Substitutions in an antibody Fv modelled against ATP synthase CF0 subunit B

The target was the CF0 B subunit of ATP synthase from flowering plants (Mesangiospermae), possibly just one domain of it.

Target sequence: MRGAIERLEKARARLRKVEIEADQFRVNGYSEIEREKLNLINSTYKILEQLENYKNETIYFEQQRAINQVRQRVFQQALQGALGTLNSSLNNVLHLRTISANIGLFGVMKEITD

Starting Fv: VH: EVKLHQSGAELVNPGASVKISCKAPGYTFSDFQMEWVKQRPGHGLEWIGEILPVIGLTNYNEKFKDKATFTADTSSNTAYMQLSSLTSDDSAVYYCAKVAIKYWGQGTTVTVSS VL: DIELTQSPSSMYASLGERVTITCKASQDIDDLFNWFQQKPGKSPKTLIYHATNLADGVPSRFSGSGSGQDYSLIISSLEFEDMGIYYCLQLYSSPFTFGGGTKLELK

Here is the predicted structure of the unmutated complex.
């Protein structure tokens, strides 16, 4: 029981770091997206691995689902920022098709990881 | 800047209940923990607990487990804290906070008449 | 529970002075640590989050340092508007806990 509580608290600490990173990504804008994307993915993956060690805990399964939703929302916001930047700079038709295709690909990945 | 808007001051009788609301921007509401904090002169600040609105997952400070109940309404981007069985010790300013307590609400003063 | 020992509990300082406030945690808190300011009758305002990051709209004269158990808030050159009470906060482990506060007053 104490070991399970410690693992839960460590998982919660990782969630707080994911929250901080997600908010920083939004505040810093699109130009920071690739760097923060990699950091967020790595942080989220570590939290998901830790949560898998609590396999019989309903709370942990719900936290894992919440982490995935936060990750997906931050990633989608980053891609929308990328699209906005490209639209303001260049020919919108070709660049929108490329970014929309990548967004669609990540949507498929989201369905797979859920 | 994430702006959190709390409901107004409450003057209540001992033994009654009160429900405080906190509204957050939609992009931060569902996927980020809502934190609740109590502040009284002479007692400093105390963390009451948190809720993850997307799944309703709660985490209470043991000290407040029988006092506070958290709920969240994702359709209105509003979280609620209900305080039950009010006593003079519950007279305080209550804050909501978001993103690992980076953003603070304006506070809600609860006064329990004696 | 993780105890935060904040020092000093109060202080007087002159305009332009460098001010340092310290906070010691009872265990390693992995930089999950914030500093915030509160003025009378106002809500808290976060100055530093995640140990060293300056919050949006906070003047660059504020900085945070430290790691593990020992954290510091530094005001490089005190201004009149910096009067108020400063608090530290750990977010590593439930329950989250706060320092006792440092009241900063001008001489």
């Amino acid at each position: 029981m104490r070991g399970a509580i410690e693992r839960l608290e460590k998982a919660r600490a990782r969630l707080r770091k994911v929250e901080i990173e997600a908010d920083q990504f939004r505040v810093n804008g699109y130009s920071e997206i690739e760097r923060e994307k990699l950091n967020l993915i790595n942080s989220t993956y570590k939290i998901l691995e830790q949560l898998e060690n609590y396999k019989n805990e309903t709370i942990y399964f719900e936290q894992q689902r919440a982490i995935n939703q936060v990750r997906q929302r931050v990633f989608q916001q980053a891609l929308q920022g990328a699209l906005g930047t490209l639209n303001s700079s260049l020919n919108n038709v070709l660049h929108l098709r490329t970014i929309s295709a990548n967004i669609g690909l990540f949507g498929v990945m989201k369905e797979i990881t859920d | 800047e994430v702006k959190l808007h709390q409901s107004g001051a409450e003057l209540v009788n001992p033994g009654a209940s009160v429900k405080i609301s906190c509204k957050a921007p939609g992009y931060t509401f569902s996927d980020f923990q809502m934190e609740w904090v109590k502040q009284r002169p002479g007692h400093g600040l105390e963390w009451i607990g948190e809720i993850l609105p997307v799944i309703g997952l709660t985490n209470y400070n043991e000290k407040f487990k029988d006092k506070a109940t958290f709920t969240a309404d994702t359709s209105s981007n509003t979280a609620y804290m209900q305080l039950s069985s009010l006593t003079s010790d519950d007279s305080a300013v209550y804050y909501c906070a978001k993103v690992a307590i980076k953003y603070w609400g304006q506070g809600t003063t609860v006064t329990v008449s004696s | 529970d993780i105890e935060l020992t904040q020092s000093p509990s109060s202080m007087y300082a002159s305009l332009g002075e460098r001010v340092t406030i310290t906070c010691k945690a009872s265990q390693d808190i992995d930089d999950l640590f914030n500093w915030f300011q509160q003025k009378p009758g106002k809500s808290p305002k976060t100055l530093i989050y995640h140990a060293t990051n300056l919050a949006d709209g906070v003047p660059s004269r504020f900085s945070g340092s430290g790691s593990g158990q020992d954290y510091s808030l530094i005001i490089s050159s005190l201004e009149f508007e910096d009067m108020g009470i400063y608090y530290c906060l750990q977010l590593y482990s439930s329950p989250f806990t706060f320092g006792g506060g440092t009241k900063l007053e001008l001489k």

The starting design had no dependable placement on the target. All structures and outcomes here were computed, and none was confirmed by experiment. H: and L: mark the binder's heavy and light chains, numbered sequentially rather than by an antibody scheme, and unprefixed residues belong to the target. Each candidate was compared with the reference, the best design up to that point.

1. H:Y27E/L:S94K put opposite charges into CDR-H1 and CDR-L3, at positions with no established contacts. The pair was predicted to be harmful and was dropped. The Fv remained unsettled, so no contact explained the decline.

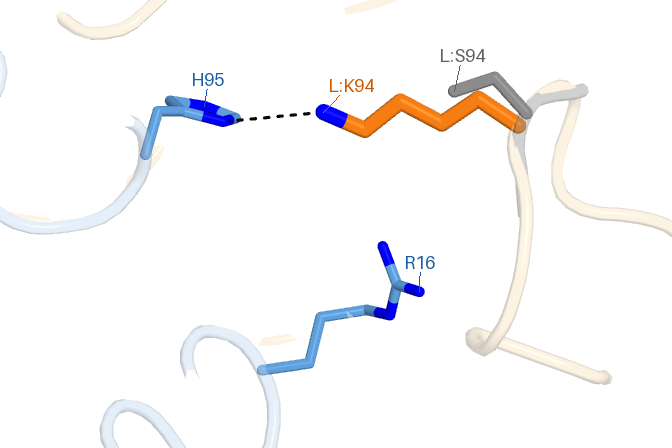
L:S94K near target R16 and H95, with the old binder overlaid on the new pose, the old side chain gray, the new one orange and target residues blue. These views use one predicted model apiece and draw its polar contacts as dashes; only those that persist from model to model count as bonds in the text.

2. H:S30A removed a hydroxyl from a CDR-H1 serine with no known partner. It was predicted to be harmless, but brought no gain and was not kept. The placement stayed uncertain.

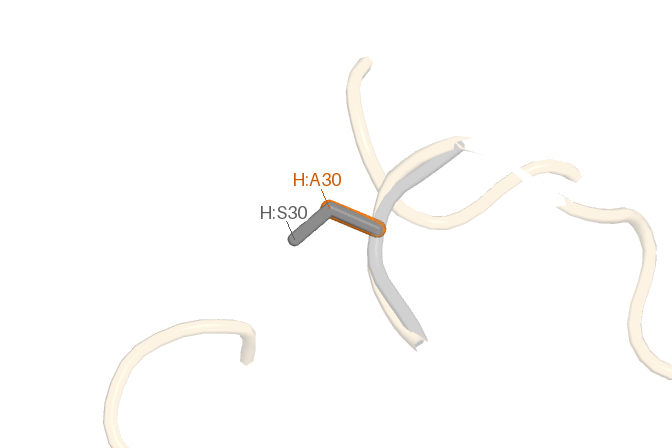
H:S30A in overlay, with no target residue near enough to draw.

3. H:D31S/L:T52S replaced a CDR-H1 acid and a CDR-L2 threonine, neither reliably placed against the target. Both together were predicted to be tolerated, leaving the reference unchanged. Still no clear binding mode emerged.

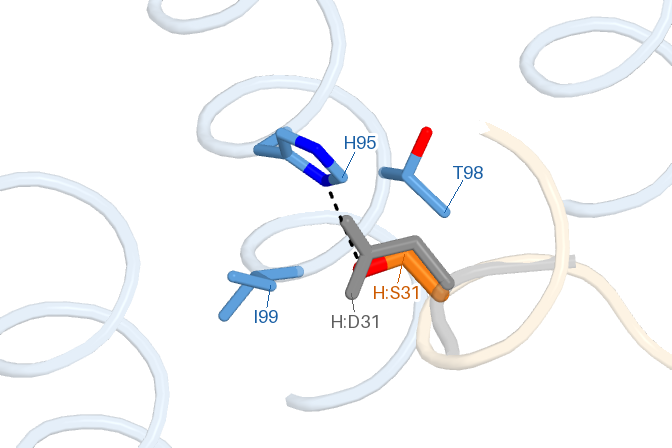
H:D31S in overlay, with target H95, T98 and I99.

4. H:G26A/L:Y92W added a methyl in CDR-H1 and enlarged a CDR-L3 aromatic, again without defined contacts to start from. This candidate was predicted to be neutral and was set aside. The extra bulk did not anchor the Fv.

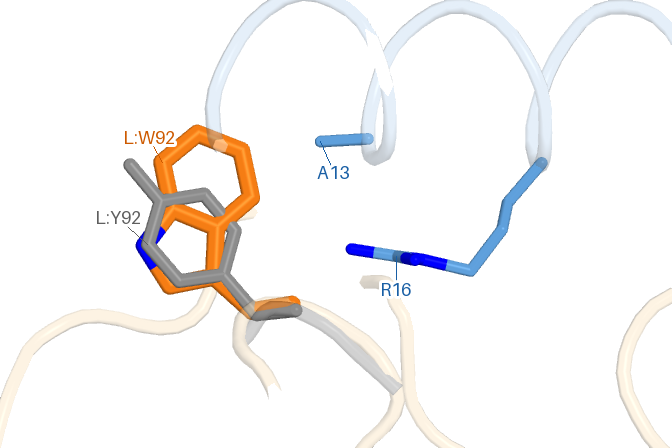
L:Y92W in overlay, with target A13 and R16.

5. H:A100G/L:Y49K changed a CDR-H3 alanine and a framework tyrosine, whose partners were likewise unresolved. The combination was predicted to be damaging, so the starting design remained the reference. Added loop flexibility or the lost ring might have been responsible, but there was no trustworthy pose to check.

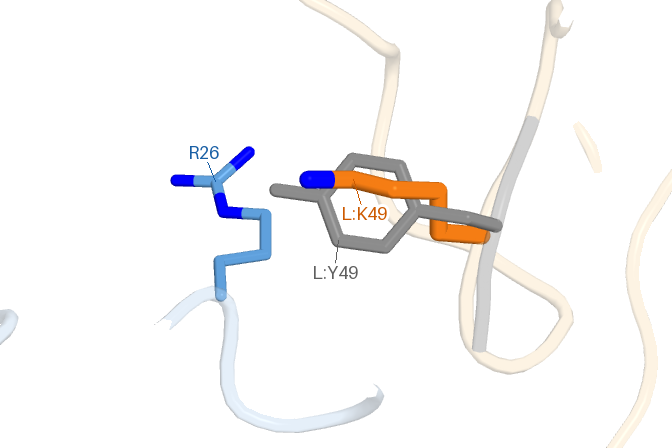
L:Y49K in overlay, with target R26.

6. H:F32Y/L:F96L altered phenylalanines in CDR-H1 and CDR-L3, neither with established contacts. The pair was predicted to be helpful and became the reference. The Fv now settled on the target's helical surface, with H:Y32 against E19 and A22 and L:L96 just grazing R16. A more polar ring may have suited the acidic surroundings, or the smaller leucine may have made room; the two effects were not separated.

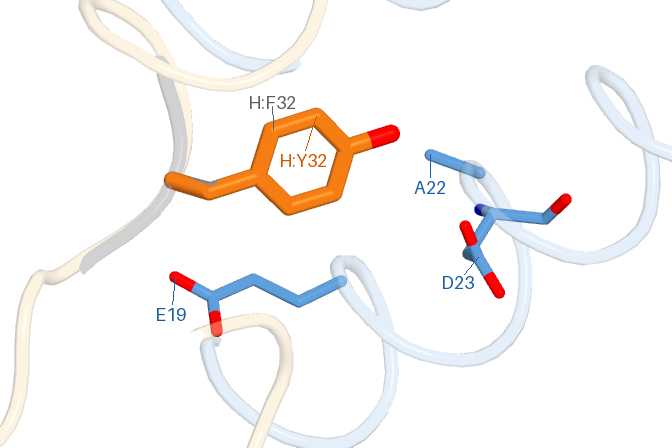
H:F32Y in overlay, with target E19, A22 and D23.

7. H:D31N neutralized a CDR-H1 aspartate that only brushed E19 and I41. This was predicted to be advantageous and was carried forward. H:N31 lay against L38 and hydrogen-bonded to N42. The amide probably helped by removing a negative charge near E19 and adding a hydrogen-bond donor at almost the same size.

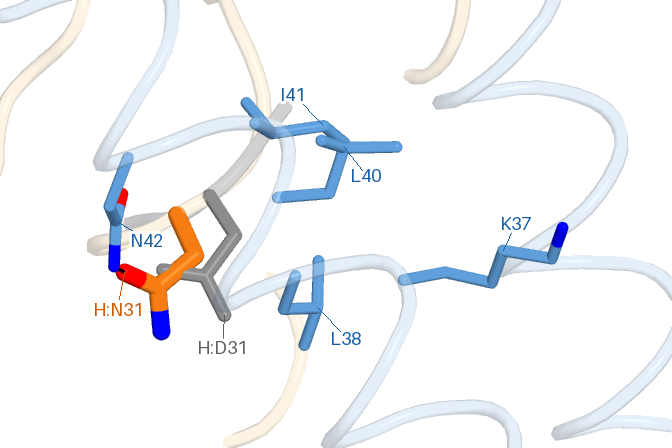
H:D31N with target K37, L38, L40, I41 and N42.

8. H:N31Y put a large ring in place of the asparagine that met L38 and N42. The substitution was predicted to be harmful, and the asparagine stayed. The tyrosine rested on I41 and Y45 instead, giving up both earlier contacts. A compact, neutral polar residue seemed to fit here better than either an acid or an aromatic.

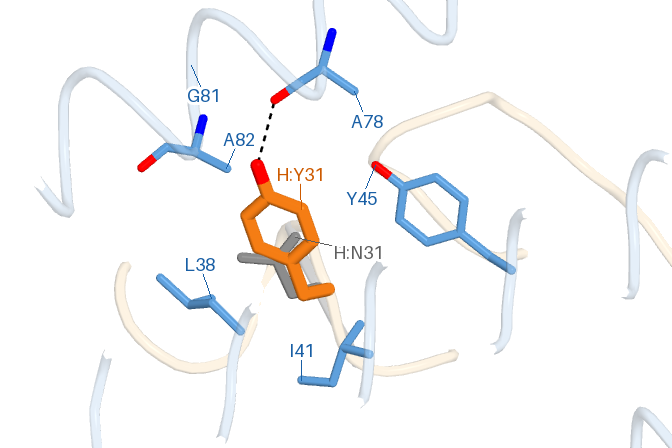
H:N31Y in overlay, with target L38, I41 and Y45 among the residues drawn.

9. H:Y32F removed the hydroxyl from a tyrosine that by now contacted E19, A22, D23 and L38 and hydrogen-bonded to E34 and the D23 backbone. It was predicted to be tolerated, though the reference kept tyrosine. Phenylalanine lost both hydrogen bonds but held E19, A22 and L38 and reached I41. Ring packing therefore appeared to matter more than the hydroxyl, which also cautioned against crediting H:F32Y alone for candidate 6.

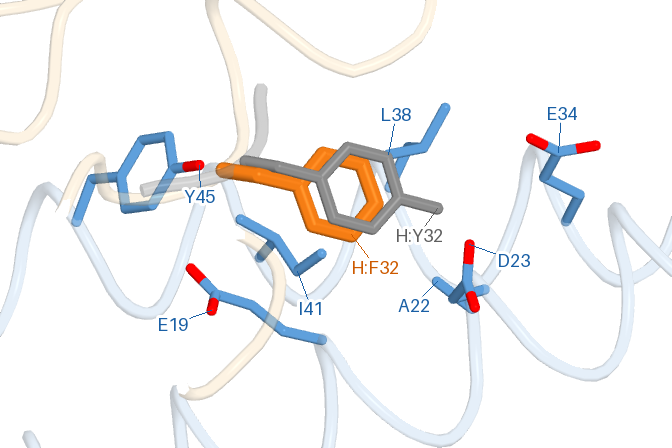
H:Y32F with target E19, A22, D23, E34, L38, I41 and Y45.

10. H:L57I/L:L96R changed a CDR-H2 leucine resting on Y45 and the CDR-L3 leucine at the edge of R16. This candidate was predicted to be severely damaging and was discarded. The Fv no longer had a reliable pose. Repulsion between the new arginine and R16 was a plausible cause, although the beta-branched isoleucine could also have fitted poorly.

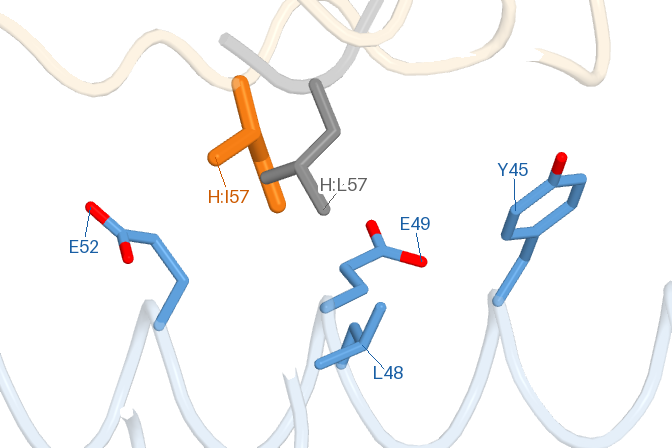
H:L57I with target Y45, L48, E49 and E52.

11. H:Y103F/L:Y49F stripped two hydroxyls. H:Y103 in CDR-H3 had contacted and hydrogen-bonded to D23, while framework L:Y49 lay across I20 and Q24 and hydrogen-bonded to Q24. The double change was predicted to be very harmful, and both tyrosines stayed. The phenylalanines kept the packing but lost the hydrogen bonds, suggesting that at least one of these hydroxyls was important, unlike that of H:Y32.

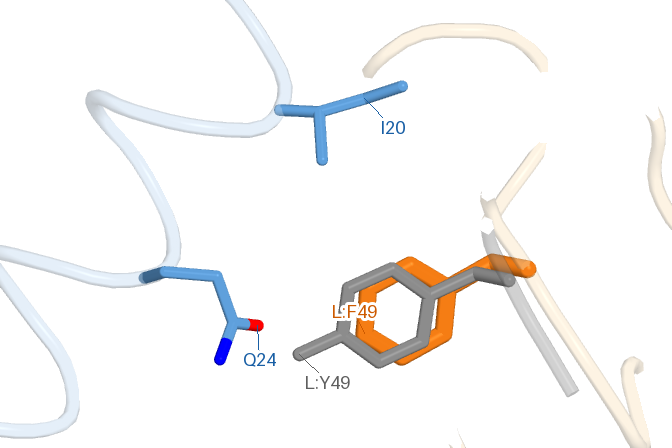
L:Y49F with target I20 and Q24.

12. H:Y32E/L:Y92S replaced the CDR-H1 ring lying among E19, A22, D23 and L38, along with a CDR-L3 ring on A13. The result was predicted to be highly damaging and was rejected. The placement became uncertain again. Two packing surfaces were gone, and the glutamate would have faced E19, D23 and E34, so either substitution could have contributed.

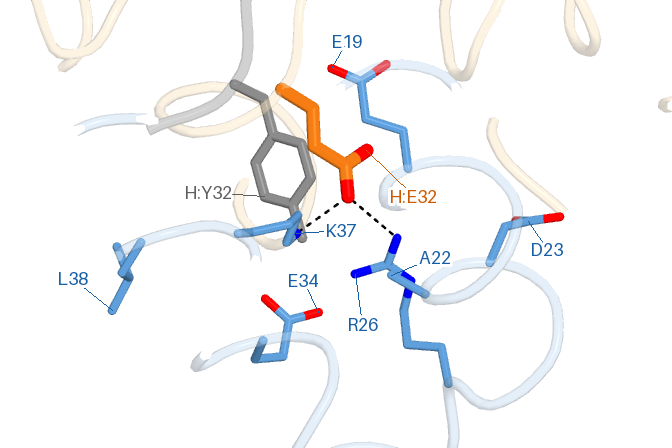
H:Y32E with target E19, A22, D23, E34 and L38 among the residues drawn.

13. H:Y32K/H:N59W put lysine at that same CDR-H1 site and tryptophan at a CDR-H2 asparagine that touched R12. The pair was predicted to be strongly harmful and went no further. No dependable pose survived. Although lysine complemented the nearby acids in charge, it may have been a poor replacement for a flat ring, or the tryptophan may have crowded R12.

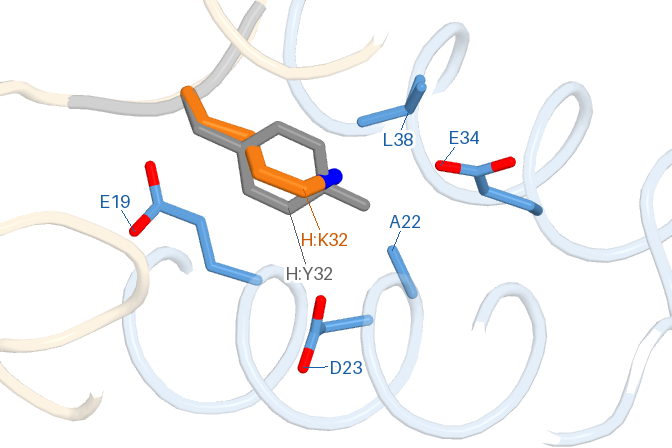
H:Y32K laid onto the earlier pose, with target E19, A22, D23, E34 and L38.

14. H:Y32N/L:Y49K exchanged the tyrosine by E19 and A22 and the tyrosine on I20 and Q24. This was predicted to be very damaging, and the reference stood. The Fv again lost its defined position, probably for lack of aromatic packing. Every non-aromatic residue tried at H:32 fared badly, but each came with a second substitution, so its own share remained uncertain.

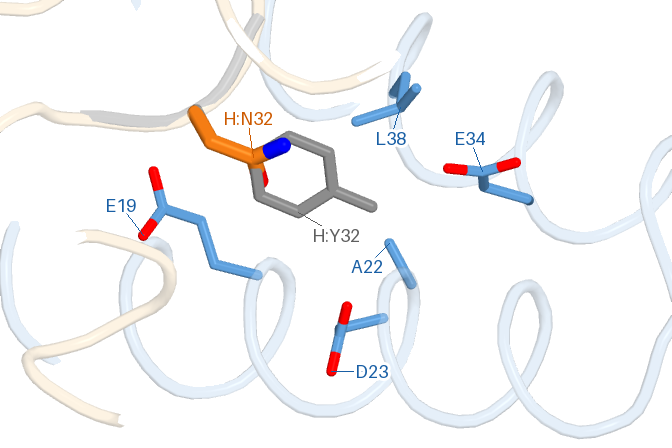
H:Y32N laid onto the earlier pose, with target E19, A22, D23, E34 and L38.

15. L:D56E/L:S93T enlarged a CDR-L2 acid that skimmed V27 and a CDR-L3 serine loosely near E9 and R16. These changes were predicted to be harmless, with no real gain, and were not retained. L:E56 still hardly reached V27, while L:T93 hydrogen-bonded to E9 and H:Y103 gained a hydrogen bond to R26. Such bonds may have done little more than replace bonds to water.

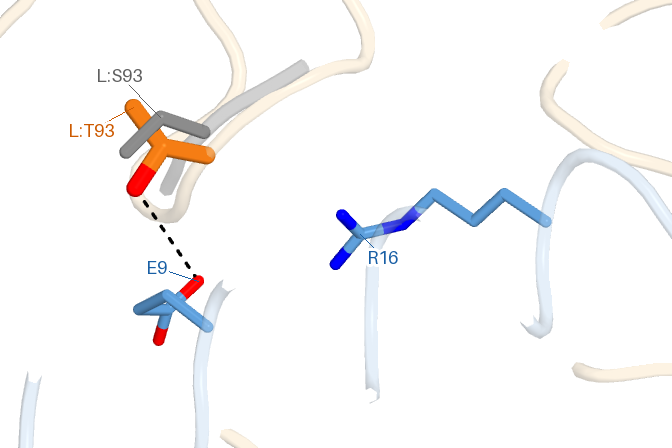
L:S93T with target E9 and R16.

16. H:Q33A/H:V54A shortened a CDR-H1 glutamine, which lay against E19 and bonded to it through its own backbone, and a CDR-H2 valine in faint contact with N42. The pair was predicted to be highly advantageous and became the reference. H:A33 kept the backbone hydrogen bond and H:A54 met Y45, while H:L52 gained contact with L15 and H:I55 with E49. Trimming these side chains probably let CDR-H2 seat more closely, though neither substitution was tested alone.

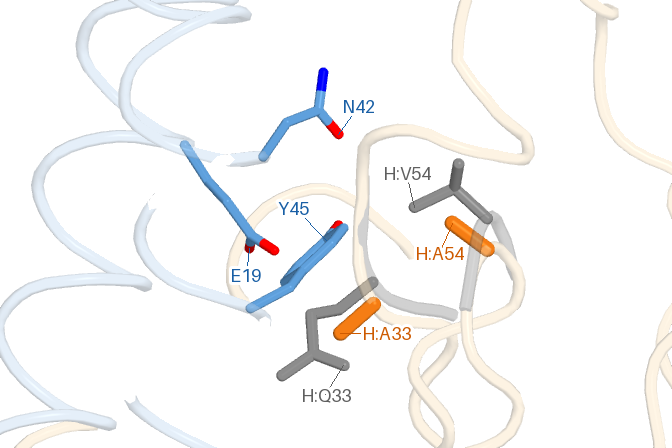
H:Q33A/H:V54A with target E19, N42 and Y45.

Candidate 16 was the best design overall, carrying H:D31N/H:F32Y/H:Q33A/H:V54A/L:F96L. It was predicted to be far better than the start, with a moderately confident interface.

Final Fv: VH: EVKLHQSGAELVNPGASVKISCKAPGYTFSNYAMEWVKQRPGHGLEWIGEILPAIGLTNYNEKFKDKATFTADTSSNTAYMQLSSLTSDDSAVYYCAKVAIKYWGQGTTVTVSS VL: DIELTQSPSSMYASLGERVTITCKASQDIDDLFNWFQQKPGKSPKTLIYHATNLADGVPSRFSGSGSGQDYSLIISSLEFEDMGIYYCLQLYSSPLTFGGGTKLELK

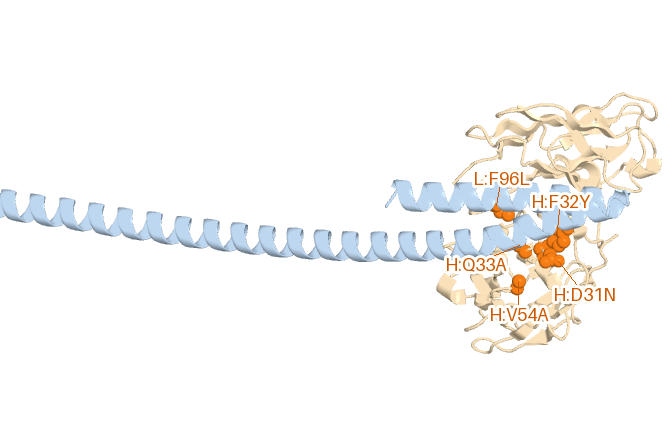
The final complex, with the target pale blue, the binder pale orange and side chains differing from the start as orange spheres.

The predictions favored an aromatic ring at H:32 against E19, A22 and L38, a compact neutral amide at H:31 beside L38, and alanines together at H:33 and H:54. Nonpolar H:L52, H:A54, H:I55 and H:L57 covered the patch formed by L15, Y45 and L48. Tyrosines were preferred at H:103 and L:49, where they hydrogen-bonded to D23 and Q24, and leucine accompanied the best results at L:96. The final model also paired H:E50 with R16, H:K102 with D23 and L:D30 with K17, although these salt bridges were never varied.

The predictions argued against an acid or a bulky ring at H:31 and against removing both the H:103 and L:49 hydroxyls. On the weaker evidence of paired substitutions, they also disfavored non-aromatic residues at H:32, lysine at L:49 and a positive charge at L:96 next to R16.